# Nanobody edits against a putative pre-16S rRNA nuclease

The target is the putative pre-16S rRNA nuclease from Desulforudis audaxviator.

Target sequence: MRLMGLDIGDRRIGVALTDENGVAAYPLEVLERTSPEKDLRRITEIIDQYGVERVVAGLPKTLSGQIGPQGDKVLSFLDKLRVRSTVPVITWDERLTTAEVEKLLVSADLGRRRRRKVVDKLAATLILNSYLNSRKSGRNT

Starting nanobody sequence: QLQLVESGGGLVQAGGSMRLSCAASRNMNNGYMGWHRQAPGKQRELVAKIARSLTYYADSVKGRFTISRDNTKNTVYLQMNSLKVEDTAVYYCAANGLNSSEVYWGQGTQVTVSS

All structures and effects on binding here are computed rather than measured, so they may be mistaken.

## 1. S101V

Problem: What happens when the binder's CDR3 takes the edit S101V?

Solution: Predicted affinity is higher, and this mutant becomes the running best. The starting design cannot be placed reliably on the target, whereas the mutant docks with V101 against the target's strand residues R54 and I90. Valine probably suits the nonpolar I90 and the hydrocarbon stem of R54 better than a small, polar serine does.

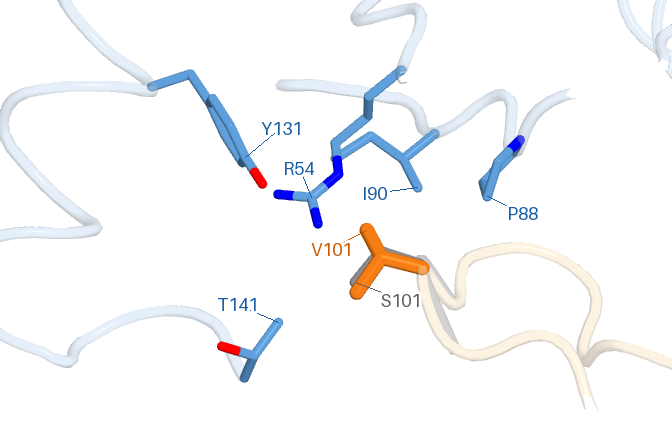
S101V near target residues including R54, P88 and I90, with the old side chain gray, the new one orange and the target's residues blue. In every panel, a dashed line is a polar contact in that particular model; the text follows the consensus of the predictions, so the two can differ.

## 2. Y56P

Problem: How does the running best respond to Y56P in CDR2?

Solution: The edit is expected to hurt badly and is dropped. The binder's Y56 lies against the target's helical V83 and R84, and with proline no dependable binding mode emerges. Proline removes the aromatic ring, but it also restricts the backbone and lacks an amide hydrogen, so it may distort this stretch of CDR2.

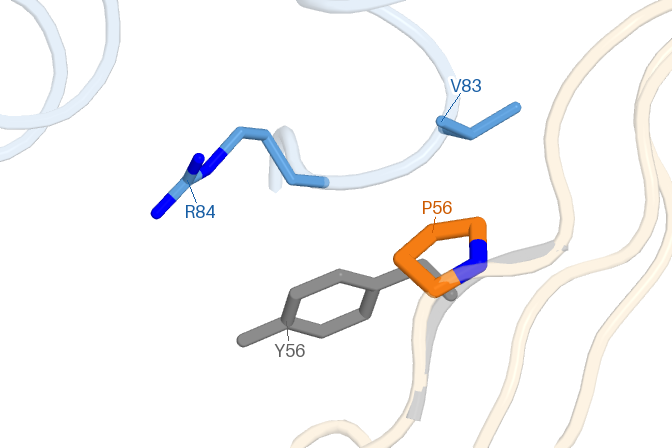
Y56P laid onto the earlier design's pose, beside target V83 and R84.

## 3. Y32N and L54I

Problem: What comes of pairing Y32N in CDR1 with L54I in CDR2?

Solution: Predicted affinity is about the same, so neither edit is kept. The binder's Y32 hydrogen-bonds to target D79 and rests on R82 and V83, while N32 only grazes R82. At binder position 54, isoleucine meets target D79 and V83 just as leucine does. The tyrosine's contacts may be worth little overall, although the two edits could also offset each other.

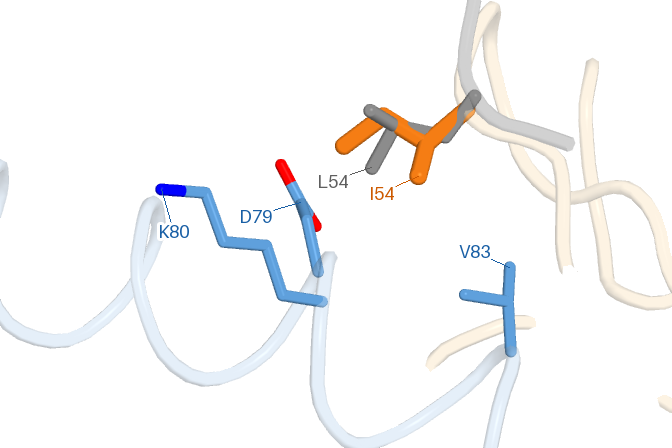
L54I with target D79, K80 and V83.

## 4. N99I

Problem: What is the effect of N99I in CDR3?

Solution: The modelled interface deteriorates sharply, and N99 stays. This binder asparagine hydrogen-bonds to target R82 and to both the side chain and backbone of T91, while lying against I90 and T91. Isoleucine is similar in size, but its side chain cannot form hydrogen bonds, which likely explains why the mutant finds no convincing fit.

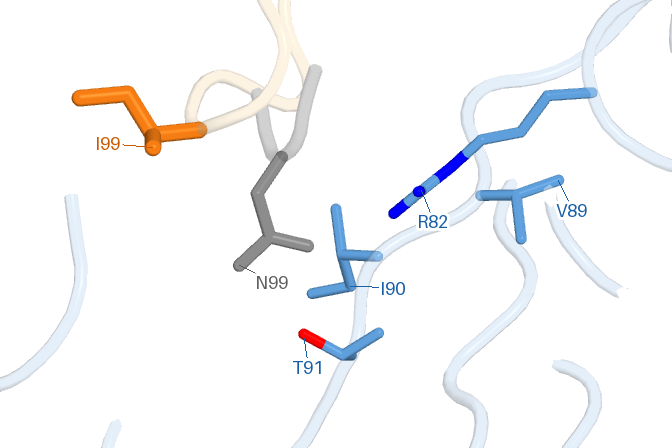
N99I superimposed on the earlier pose, among target R82, V89, I90 and T91.

## 5. Y32V

Problem: How does the design fare with Y32V in CDR1?

Solution: The edit is computed to be favorable and joins S101V in the running best. V32 keeps the contact with target R82 but gives up the tyrosine's hydrogen bond to D79 and its contact with V83. The binder's K49 also loses a hydrogen bond to the backbone of target R82. These losses do not explain the gain. One possibility is that a compact, nonpolar side chain sits more easily beside the helix.

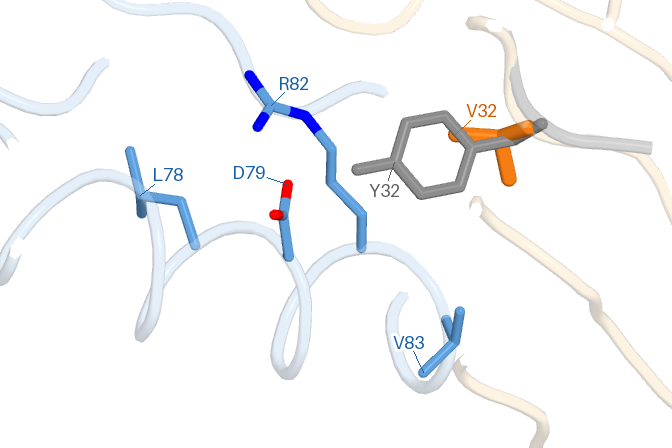
Y32V alongside target L78, D79, R82 and V83.

## 6. N96Y

Problem: What does N96Y in CDR3 do?

Solution: Predicted affinity is much lower, and the running best is unchanged. The binder's N96 only brushes P88 in a target loop, yet with tyrosine the nanobody's placement becomes uncertain. There is little contact to lose, so the ring may crowd its surroundings, or asparagine may help shape CDR3.

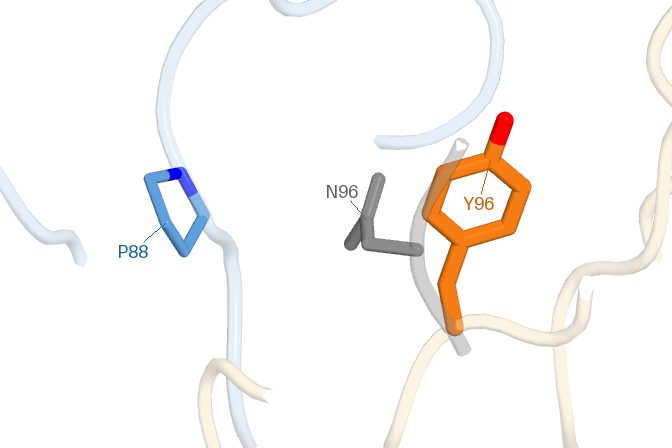
N96Y next to target P88.

## 7. Y56D and L98E

Problem: What follows from adding two acidic residues, through Y56D in CDR2 and L98E in CDR3?

Solution: The pair is computed to be strongly unfavorable and is set aside. In the running best, Y56 contacts target V83 and R84, while L98 leans on target R82 and makes a backbone hydrogen bond to it. The mutant has no trustworthy docking. Charged groups may be costly to shield from water at these packing positions, but this mutant cannot separate the two effects.

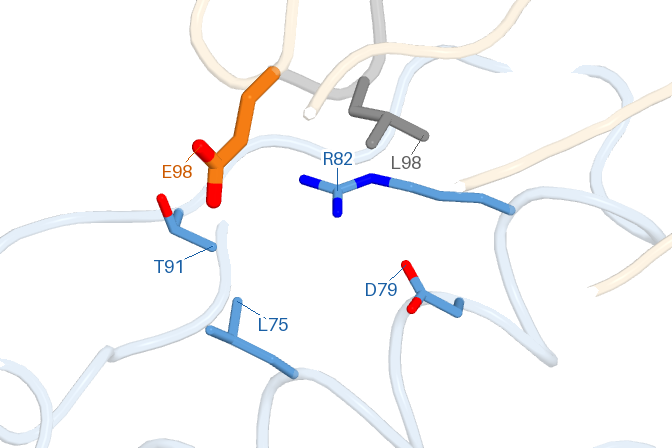
L98E with target L75, D79, R82 and T91.

## 8. S100F

Problem: How does S100F in CDR3 compare with the running best?

Solution: It is expected to hurt a great deal, so serine remains. The binder's S100 sits at the fringe of target P88 and I90. Although both are nonpolar, phenylalanine yields no well-defined complex. Such faint contacts offer no clear explanation, though a change in the shape of CDR3 is possible.

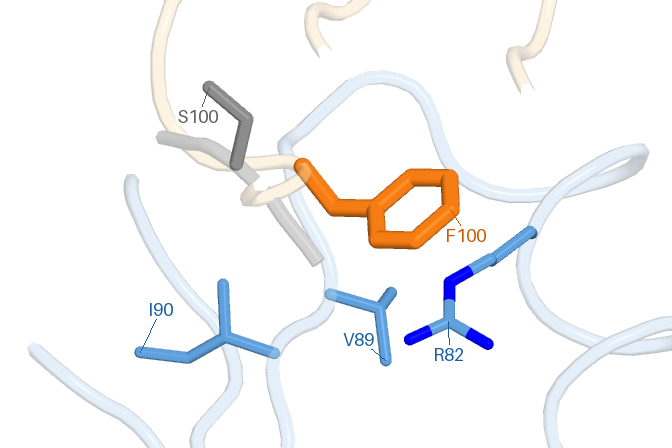
S100F overlaid on the earlier pose, near target R82, V89 and I90.

## 9. R52H and N96V

Problem: What happens when R52H in CDR2 accompanies N96V in CDR3?

Solution: The modelled interface deteriorates severely, and both edits are discarded. The binder's R52 forms a salt bridge with target D79, and its N96 lightly touches target P88. With both replaced, the binding mode is unresolved. Histidine is shorter than arginine and mostly uncharged, so losing the salt bridge is a plausible cause, but N96V could contribute as much or more.

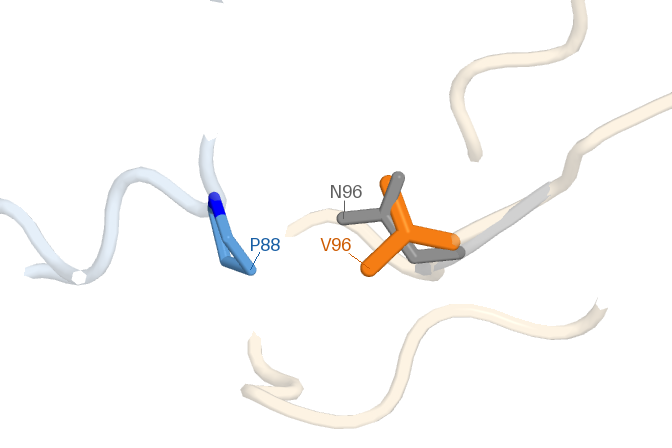
N96V placed on the earlier pose, beside target P88.

## 10. K49V

Problem: What is the result of K49V in CDR2?

Solution: Predicted affinity is far lower, so K49 is retained. This binder lysine lies against target V83 and hydrogen-bonds to the backbone of S85 in the adjoining loop. The valine mutant cannot be positioned with confidence. Valine offers nonpolar surface, but the position probably needs lysine's reach and its hydrogen-bonding tip.

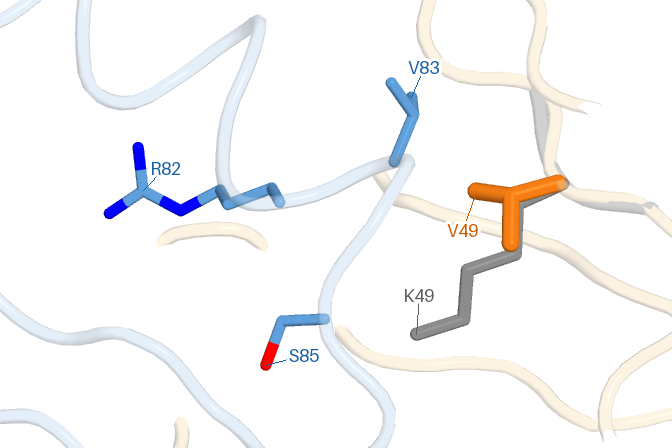
K49V laid over the earlier pose, with target R82, V83 and S85.

## 11. N99R and S100D

Problem: How do the neighboring CDR3 edits N99R and S100D fare together?

Solution: They are computed to be highly unfavorable and are not carried forward. The binder's N99 rests on target I90 and hydrogen-bonds to the side chain and backbone of T91, while its S100 only skims target P88 and I90. No reliable complex is predicted for the mutant. Arginine can donate hydrogen bonds but may be too long to reproduce these, and the aspartate's share of the loss is unknown.

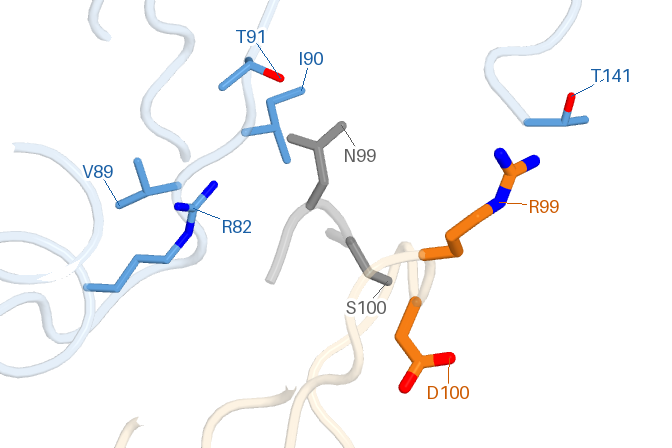
N99R and S100D on the earlier pose, near target R82, V89, I90 and T91.

## 12. N99I

Problem: What does N99I do now that the running best carries Y32V?

Solution: Once again it is expected to hurt badly and is left out. In this background N99 still contacts target I90 and hydrogen-bonds to T91, and isoleucine again leaves the docking uncertain. The same outcome in both backgrounds supports the inference that these polar contacts with the target's strand matter.

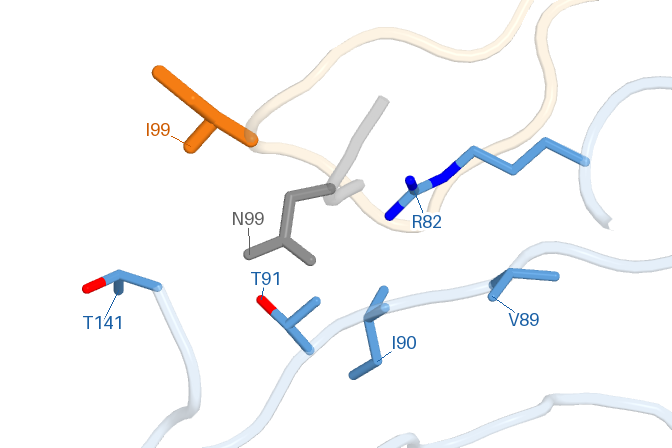
N99I set onto the earlier pose, with target R82, V89, I90 and T91.

## 13. L98E

Problem: What does L98E in CDR3 do on its own?

Solution: Predicted affinity is much lower, and leucine stays. L98 has both a packing contact and a backbone hydrogen bond with target R82, whereas the mutant settles into no credible arrangement. Glutamate might seem a natural partner for arginine, but this position appears to prefer nonpolar contact, and the target's acidic D79 may repel it. Since L98E alone causes a large loss, mutant 7 says little about Y56D.

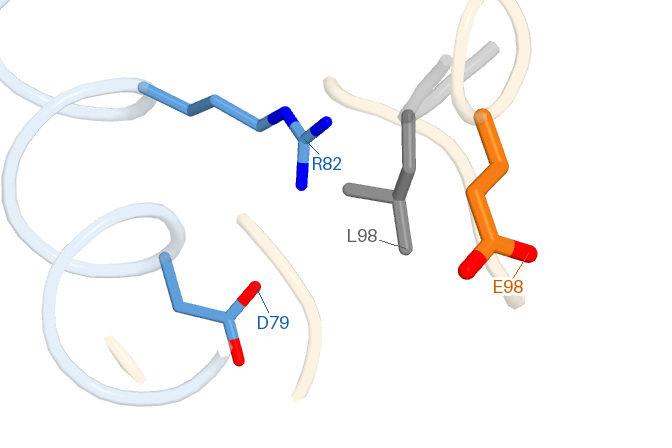
L98E beside target D79 and R82.

## 14. S100L

Problem: How does the design respond to S100L in CDR3?

Solution: The modelled interface deteriorates greatly, and the running best stands. Serine has only glancing contact with target P88 and I90, yet leucine, like phenylalanine, leaves the binder without a secure placement. This running best seems to tolerate bulky hydrophobic residues poorly here, for reasons the contacts do not reveal.

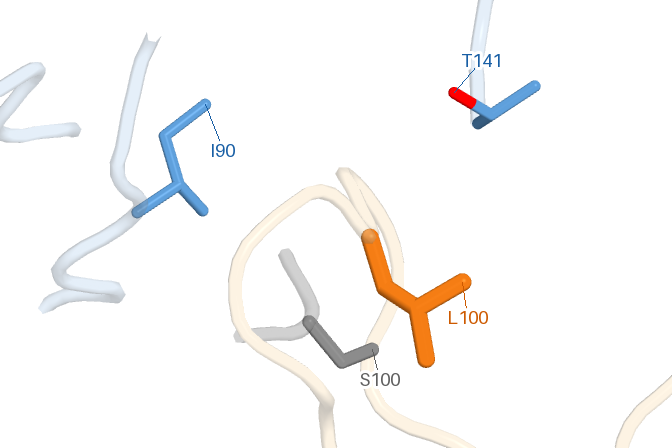
S100L with target I90 and T141.

## 15. A51L and Y56A

Problem: What comes of enlarging one CDR2 side chain and shrinking another, with A51L and Y56A?

Solution: The modelled interface improves greatly, and both edits enter the running best. Where A51 just reaches target V83, L51 presses against D79 and R82. A56 keeps the tyrosine's contact with target V83 but loses R84, and the binder's framework residue L46 gains a contact with target T86. Leucine may fill space along the helix while alanine lets the nanobody settle differently, but neither edit can be credited alone. The result does show that position 56 can do without an aromatic ring, at least alongside L51.

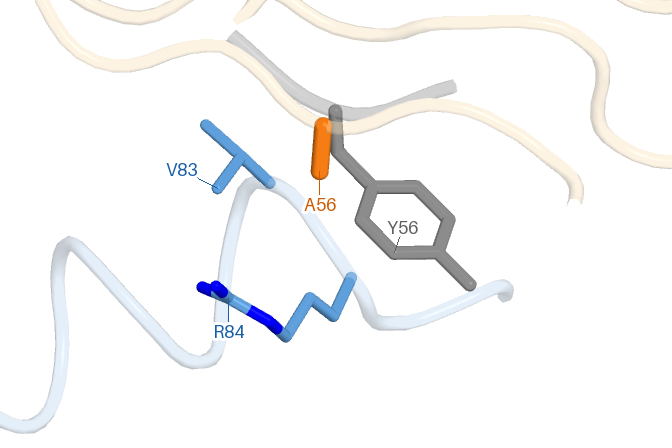
Y56A next to target V83 and R84.

## 16. S100R

Problem: What effect does S100R in CDR3 have on this running best?

Solution: The edit is computed to be roughly neutral and is not adopted. Like serine, R100 makes only marginal contact with target P88 and I90. Size alone therefore seems unlikely to explain the earlier losses here. Arginine's flexible, charged side chain may stay comfortably in water, or the design with A51L and Y56A may simply be more tolerant.

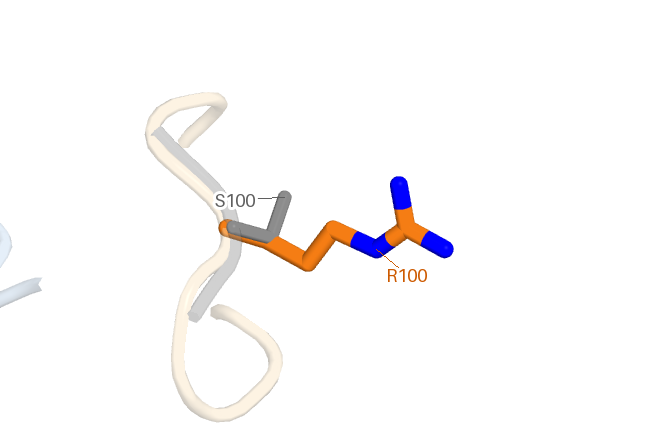
S100R, with no target residue close enough to be drawn.

## 17. L51G

Problem: What happens with L51G in CDR2?

Solution: Predicted affinity is far lower, so L51 is kept. The leucine rests on target D79 and R82, and with glycine no clear binding mode remains. Earlier designs dock with only alanine here, so glycine may do additional harm by loosening the CDR2 backbone as well as removing the packing.

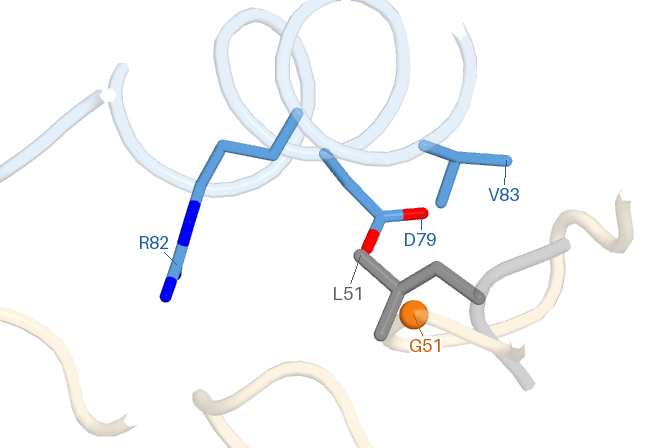
L51G with target D79, R82 and V83.

## What the target wants from a binder

The best design overall is mutant 15, which carries Y32V, A51L, Y56A and S101V. Its predicted affinity is far higher than that of the start, and its interface is modelled with confidence.

Final sequence: QLQLVESGGGLVQAGGSMRLSCAASRNMNNGVMGWHRQAPGKQRELVAKILRSLTAYADSVKGRFTISRDNTKNTVYLQMNSLKVEDTAVYYCAANGLNSVEVYWGQGTQVTVSS

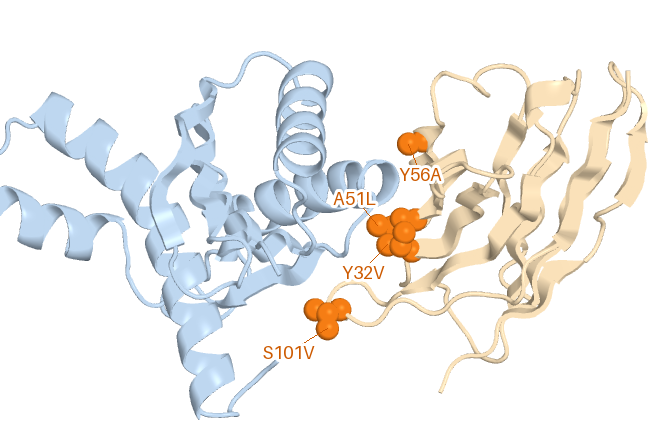
The whole final complex, with the target pale blue, the binder pale orange and the side chains that differ from the start as orange spheres.

Along the target's helix from D79 to V83, the predictions favor aliphatic side chains, even against charged residues. The binder's V32, L51 and L98 gather on target R82, and its L54 and A56 cover target V83. Two basic binder residues add polar contacts: R52 pairs with target D79, and K49 reaches the backbone of target S85.

On the target's strands, the predictions favor asparagine at binder position 99 for hydrogen bonds to target T91, and a compact hydrophobic residue, valine, at position 101 against target R54 and I90. The binder's L46 and V103 contact the target's loop residues T86 and P88, respectively, though neither position is varied here.

The predictions argue against glycine at binder position 51, proline at 56, glutamate at 98, tyrosine at 96, and replacing K49 or N99 with a branched nonpolar residue. At position 100 they favor staying polar, with serine or arginine, and avoiding phenylalanine or leucine, although those two are tested only before A51L and Y56A are added.